# Fitting a nanobody to the helices of ComFB

A leucine lies on the surface of a helix in ComFB, a competence protein from Bacillota, offering a greasy side chain amid valines, threonines and charged residues. This patch is the target of a nanobody that changes one candidate at a time, each built on the best design so far, the baseline. All structures and binding changes here come from a model's predictions rather than from measurements.

Target sequence: MGLLNENITKEEQNEMILANTAEELVIMTVNEVISKIDMCSCDICKLNACAIALNKLEPHYVTTTRGKLLAKIITEKMNYHTEVLVEVTKALLAVKENPLH

Starting nanobody: QVQLVESGGGLVQAGGSLRLSCAASGYVSGILAAGWFRQAPGKEREGVAAMIPETEITLYADSVKGRFTISRDKGKNTVYLQMDSLKPEDTATYYCAAGQLENPTAEYDHWGQGTQVTVSS

A model of the two together, with the target as the first chain:
Amino acid sequence: MGLLNENITKEEQNEMILANTAEELVIMTVNEVISKIDMCSCDICKLNACAIALNKLEPHYVTTTRGKLLAKIITEKMNYHTEVLVEVTKALLAVKENPLH
Amino acid sequence: QVQLVESGGGLVQAGGSLRLSCAASGYVSGILAAGWFRQAPGKEREGVAAMIPETEITLYADSVKGRFTISRDKGKNTVYLQMDSLKPEDTATYYCAAGQLENPTAEYDHWGQGTQVTVSS
Repeated sequence: MGLLNENITKEEQNEMILANTAEELVIMTVNEVISKIDMCSCDICKLNACAIALNKLEPHYVTTTRGKLLAKIITEKMNYHTEVLVEVTKALLAVKENPLH
Repeated sequence: QVQLVESGGGLVQAGGSLRLSCAASGYVSGILAAGWFRQAPGKEREGVAAMIPETEITLYADSVKGRFTISRDKGKNTVYLQMDSLKPEDTATYYCAAGQLENPTAEYDHWGQGTQVTVSS
């Protein structure tokens, strides 16, 4: 498992990737929602919220740039986007009550 | 424990407007998300609009953007769907849905019984 990741250089990853496309939507959503909640917005709080939300969301792993584009279309559909928004909001409220900094 | 009741449906001509209401009653606390769904005969239920009450962030299906607006009345525990520029393809049963913070497994765990919207040409 680790051997595949270790054998792929950053330049080679431009053509073959291992990515969970939910991460991009979660990161964007955390940045949007945290600005509307009275809480700490440091990178620690943002990343902890991302991790909490991602651990509760169905992942969408892809291994090619074409697969990433197709998965983005799926993850931007309203039902999944709403699920992400809900889990991100829950995560940020949890971090607000117990920040780790 | 939360009970959702939709109202405001009816028959309207294309280009017209309707305003749906969803009143929440019973133990109403910790509502994290509210939304509207619709289902036409022979089709799957689809999400139309969603809102996070705490932040008032809203999301819309592409087919209704610019025509439909979700909003709420904080004091009345009521969520609205303003539907403008209605088209015959908007004909469906519309359902209100809500999710509470304490439900760890679903974003929507309470559903209304539905209200019919029919748009004639």

Numbering runs sequentially along each chain, not by an antibody scheme. Of the nanobody's binding loops, CDR1 starts against target V86, T89 and K90, CDR2 surrounds target L85 and reaches E32, V33 and K36, and CDR3 meets target T82, E83 and V86.

## CDR2 across the helices

The first substitution, L59R, replaces a binder leucine resting on target H81, T82 and L85. As far as predicted binding goes, it is highly beneficial. Arginine keeps the L85 contact and forms a salt bridge with target E32, while elsewhere binder E107 trades an unfavorable approach to target E83 for a hydrogen bond to its backbone. Arginine's long stem and broad charged tip probably suit this half-greasy, half-acidic spot. L59R joins the baseline.

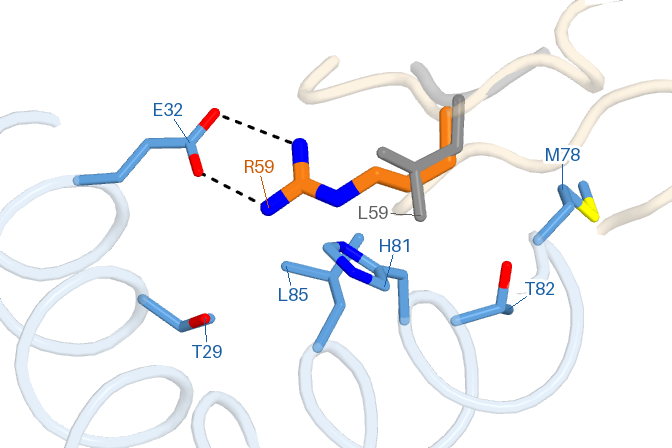
L59R, with the old side chain in gray, the new one in orange, and target residues including E32, H81 and L85 in blue. The close-ups each come from a single predicted structure, whose polar contacts are dashed; some don't hold up in repeat predictions, and the text doesn't count them.

R59K offers target E32 and L85 a different positive side chain. It makes predicted binding much weaker. Lysine keeps both interactions, so the contacts do not explain the loss. Arginine's flat guanidinium group may provide a geometry that lysine's amine cannot.

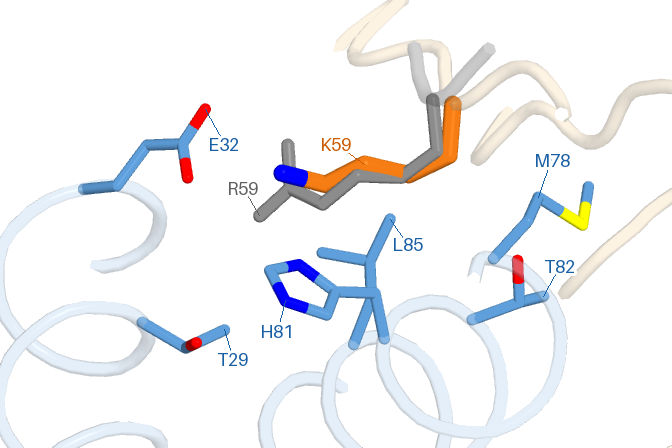
R59K beside target E32, H81 and L85.

Consider R59Q, which swaps the arginine bridging to target E32 for a neutral amide. Modelled affinity is sharply lowered. Glutamine hydrogen-bonds to target H81 and touches L85, but this apparently cannot replace arginine's pairing with E32.

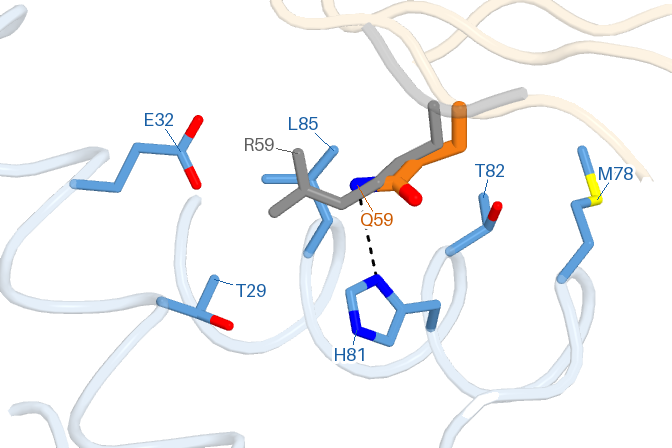
R59Q near target E32, H81 and L85.

T55D replaces a binder threonine lying against target K36. Applied to the baseline, it is predicted to strongly disfavor binding. An acid beside a lysine looks attractive, yet the model finds no reliable placement for this candidate, leaving the cause unclear.

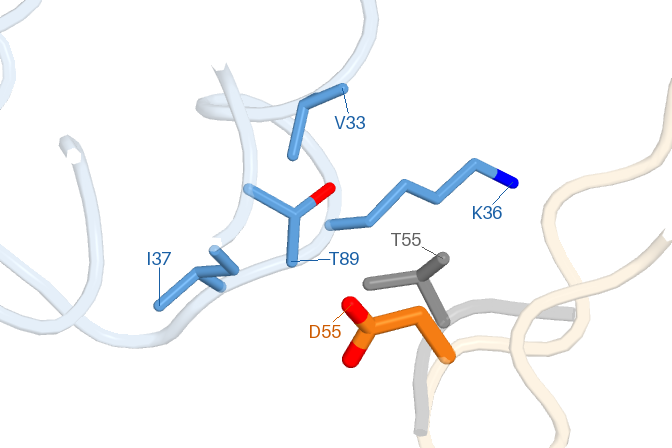
T55D laid onto the earlier design's pose, with target V33, K36, I37 and T89.

## Along the helix from target T82 to K90

A50V, I52L and E107K change binder residues that touch target T82, L85 and E83, respectively. With all three, the nanobody is expected to bind more loosely. Valine adds target M78, leucine adds T89, and lysine forms salt bridges with E83 and E87. These plausible contacts do not account for the decline, and no single substitution can be blamed.

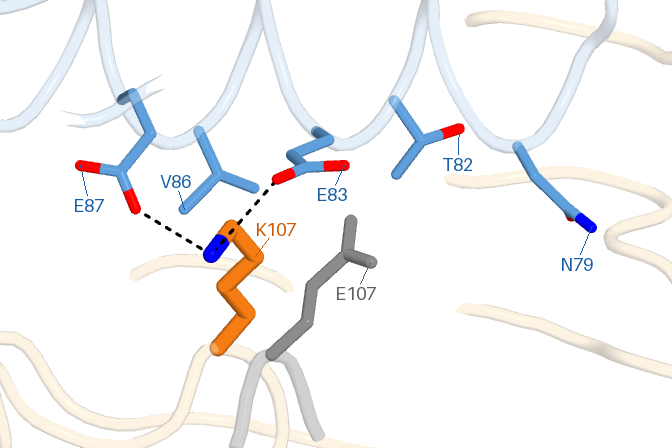
E107K with target E83, V86 and E87.

L32E puts an acid where the binder's leucine leans on target T89 and K90. With it in place, the modelled target is engaged far worse than by the baseline. The glutamate touches target V86 without pairing with K90, and binder E107 loses hold of E83. This position probably needs nonpolar surface, which even a lysine's long stem can welcome.

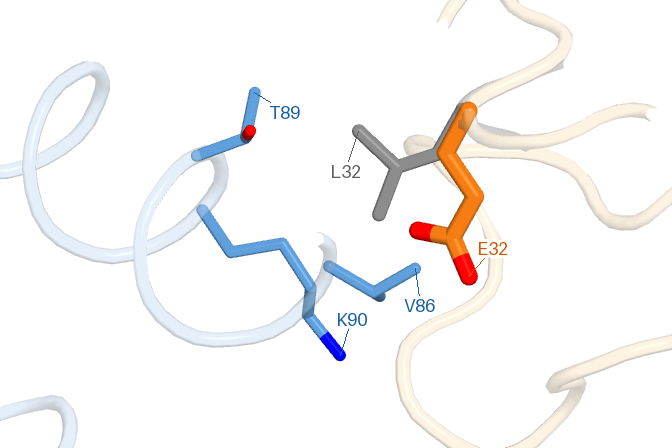
Binder L32E beside target V86, T89 and K90.

A50Y, I52N and E107H again alter the binder's contacts with target T82, L85 and E83. For predicted binding, the combination is severely detrimental. No trustworthy arrangement emerges, so crowding by tyrosine and the loss of isoleucine's nonpolar contact are only possibilities.

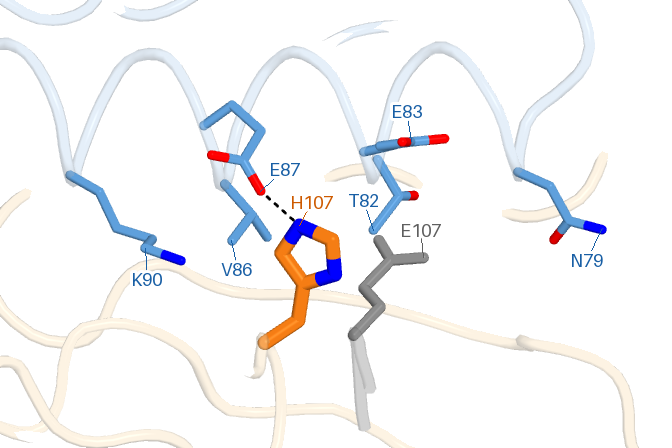
E107H among target E83, V86, E87 and K90.

A33L enlarges a binder alanine that only grazes target V86. It makes computed binding stronger. Leucine reaches both T82 and V86, probably filling space that alanine leaves open. CDR3 also adjusts: binder T105 gains a backbone hydrogen bond to target K90, and binder A106 meets V86 and E87, although binder A50, L101 and E107 give up contacts. A33L is carried forward with L59R.

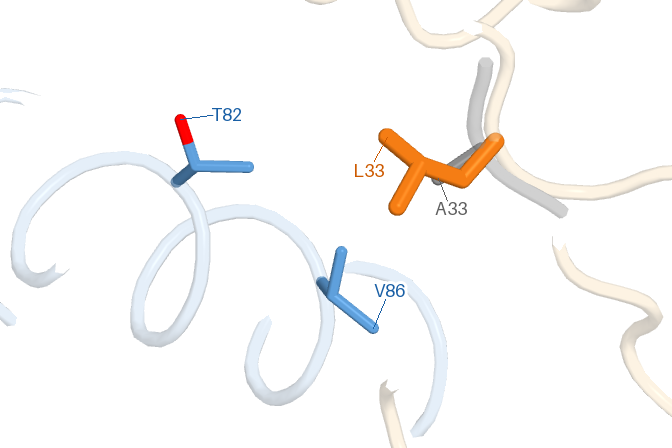
Binder A33L with target T82 and V86.

## Around target L85

Consider I57M, at a binder isoleucine nestled among target E32, V33, K36 and L85. Relative to the baseline, predicted affinity is lowered. Methionine touches the same residues, but the recent contacts of binder T105 and A106 disappear and E107 again sits close to target E83's like charge. A flexible, unbranched chain may seat the nanobody less well.

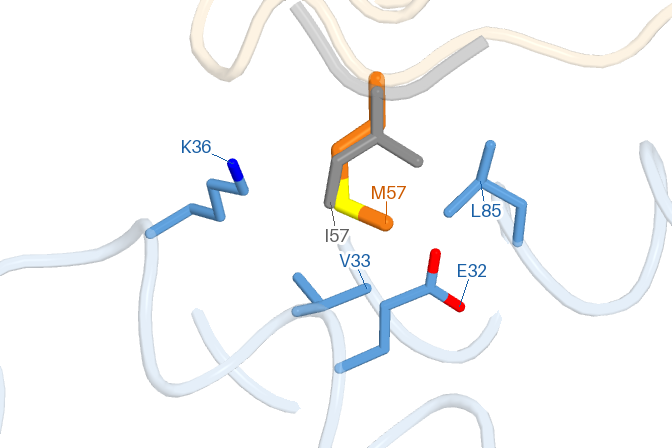
I57M among target E32, V33, K36 and L85.

The next candidate combines I52T, E54D and Y108G. Binder I52 rests on target L85, while E54 and Y108 merely brush target L93 and T82. Together the substitutions heavily disfavor binding in the model. The complex is too uncertain to read contacts from, though reduced hydrophobic cover for L85 could contribute.

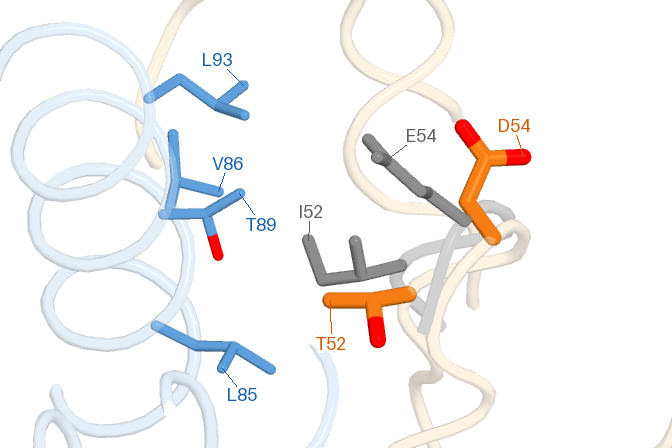
I52T and E54D with target L85, V86, T89 and L93.

I57L moves the branch point of the binder side chain touching target E32, V33, K36 and L85. This candidate is predicted to bind about as before. Leucine keeps all those partners, which suggests that either branched shape serves here better than methionine. The baseline retains isoleucine.

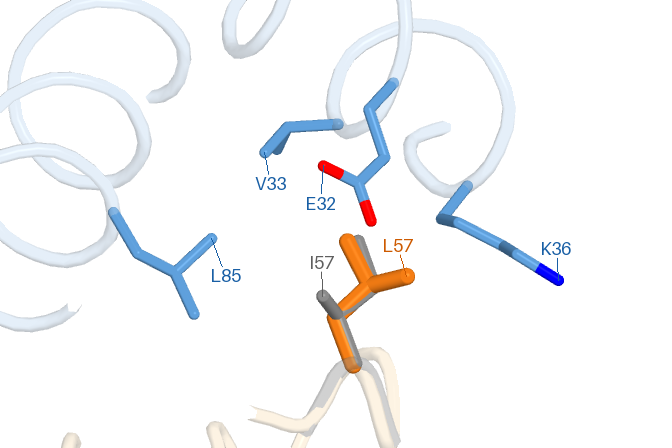
I57L among target E32, V33, K36 and L85.

L33M, I52L and P104L come together. Binder L33 sits on target T82 and V86, I52 sits on target L85, and P104 skims target K90. With these substitutions, predicted engagement is far worse than the baseline's. Methionine keeps its partners and L52 adds target T89, but binder L32 loses T89, T105 loses its bond to K90, and A106 leaves E87. Small shape changes may be unsettling their neighbors, though the individual effects cannot be separated.

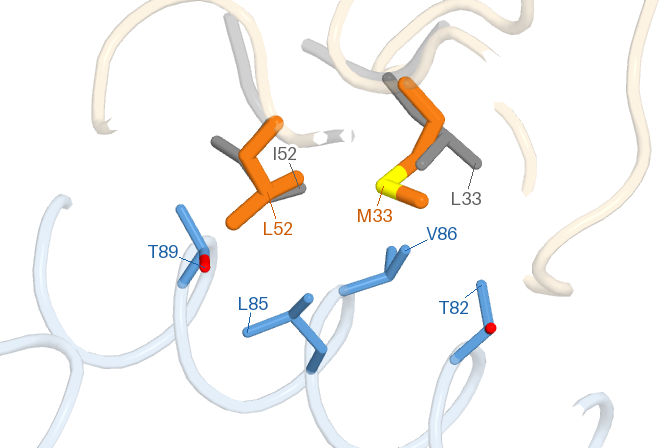
L33M and I52L beside target T82, L85, V86 and T89.

A50S, T55F and R59K alter the binder's faint contact with target M78 and T82, its contact with K36, and its bridge to E32. As far as modelled binding goes, the set is very detrimental. Serine hydrogen-bonds to target T82 and phenylalanine extends to I37 and T89, while binder L32 loses target T89 and binder I57 loses target E32. R59K is costly on its own, so it is a likely contributor.

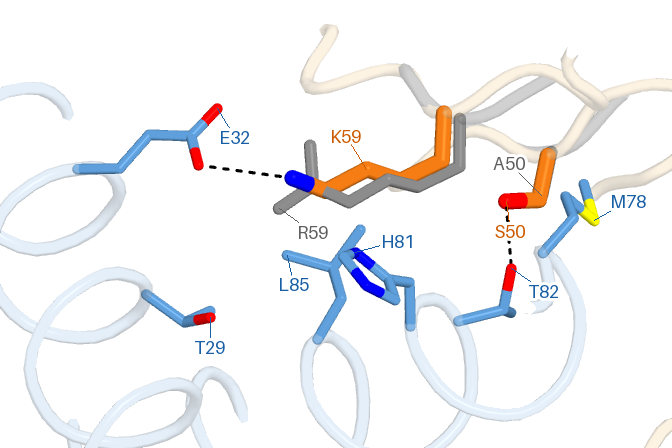
R59K and A50S with target E32, M78, T82 and L85.

## CDR3 and its neighbors

R59L, Q100G and T105S replace the binder's arginine at target E32, a glutamine with no consistent partner, and a threonine whose backbone bonds to target K90. They make predicted binding weaker. Leucine returns to target H81, T82 and L85 without a salt bridge, and serine only skirts E87 and K90. Either lost polar interaction could matter.

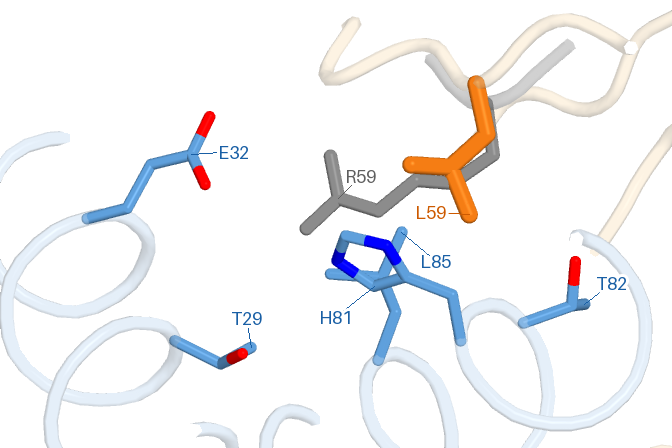
R59L near target E32, H81, T82 and L85.

Consider A34V, E54I and G99L. Binder A34 and G99 have no stable contact with the target, and E54 just reaches target L93. Expected affinity is raised. Isoleucine now settles against L93 and leucine against target V86, while V34 still has no regular partner and binder A106 lets go of target E87. Added hydrophobic cover is the likely reason, although no substitution is tested alone. All three enter the baseline.

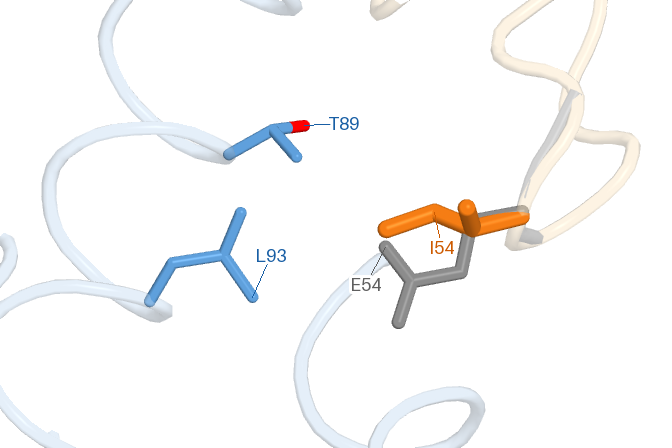
E54I beside target T89 and L93.

R59N, L99W and L101Q change binder residues that meet target E32 and L85, V86, and L93, respectively. Applied to the baseline, they are predicted to greatly disfavor binding. The model cannot settle on a bound arrangement. Losing arginine is a reasonable suspect, but tryptophan's bulk or glutamine's polarity may add to the damage.

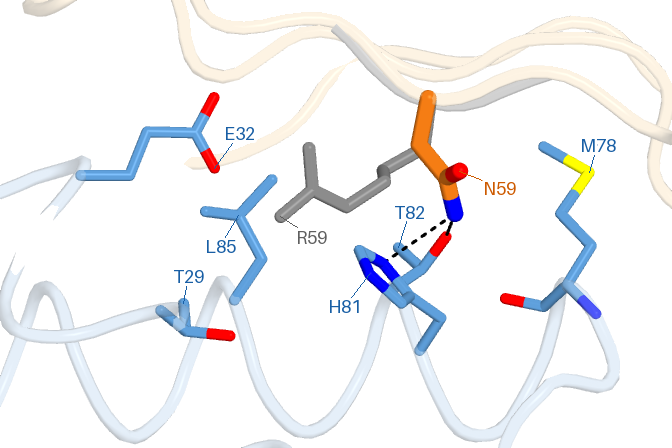
R59N with target E32, H81 and L85.

## The whole interface

The best design carries A33L, A34V, E54I, L59R and G99L. Its interface is confidently modelled, and its predicted binding is far better than the starting nanobody's.

Final sequence: QVQLVESGGGLVQAGGSLRLSCAASGYVSGILLVGWFRQAPGKEREGVAAMIPITEITRYADSVKGRFTISRDKGKNTVYLQMDSLKPEDTATYYCAALQLENPTAEYDHWGQGTQVTVSS

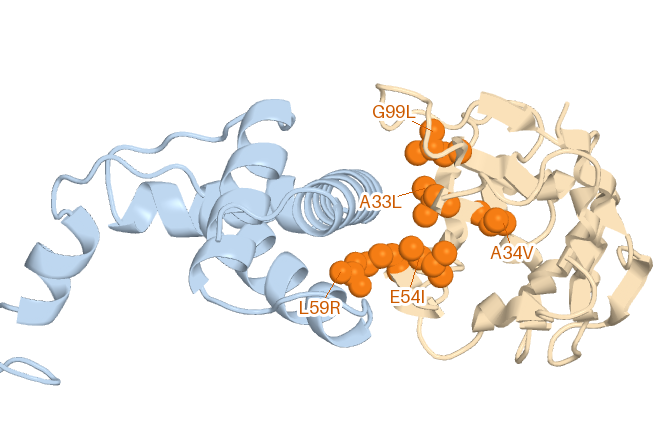
The final complex, with the target in pale blue, the binder in pale orange, and side chains that differ from the start as orange spheres.

The predictions most clearly favor arginine at binder position 59, pairing with target E32 while lying on L85. Around it they favor branched hydrophobic side chains: leucine at 32 for target T89 and K90, leucine at 33 for T82 and V86, and isoleucine or leucine at 57 for the patch around V33 and L85. Binder I52 on target L85, L99 on V86, and I54 and L101 on L93 extend that surface, though their support comes only from combined substitutions. Binder T55 rests on target K36 and I37, and binder N103 and T105 make backbone hydrogen bonds to K90.

The predictions argue against acids at binder positions 32 and 55, methionine at 57, and the replacements tried for R59, even lysine. On this target they favor a close fit of shape, and an opposite charge nearby is not reason enough for a substitution.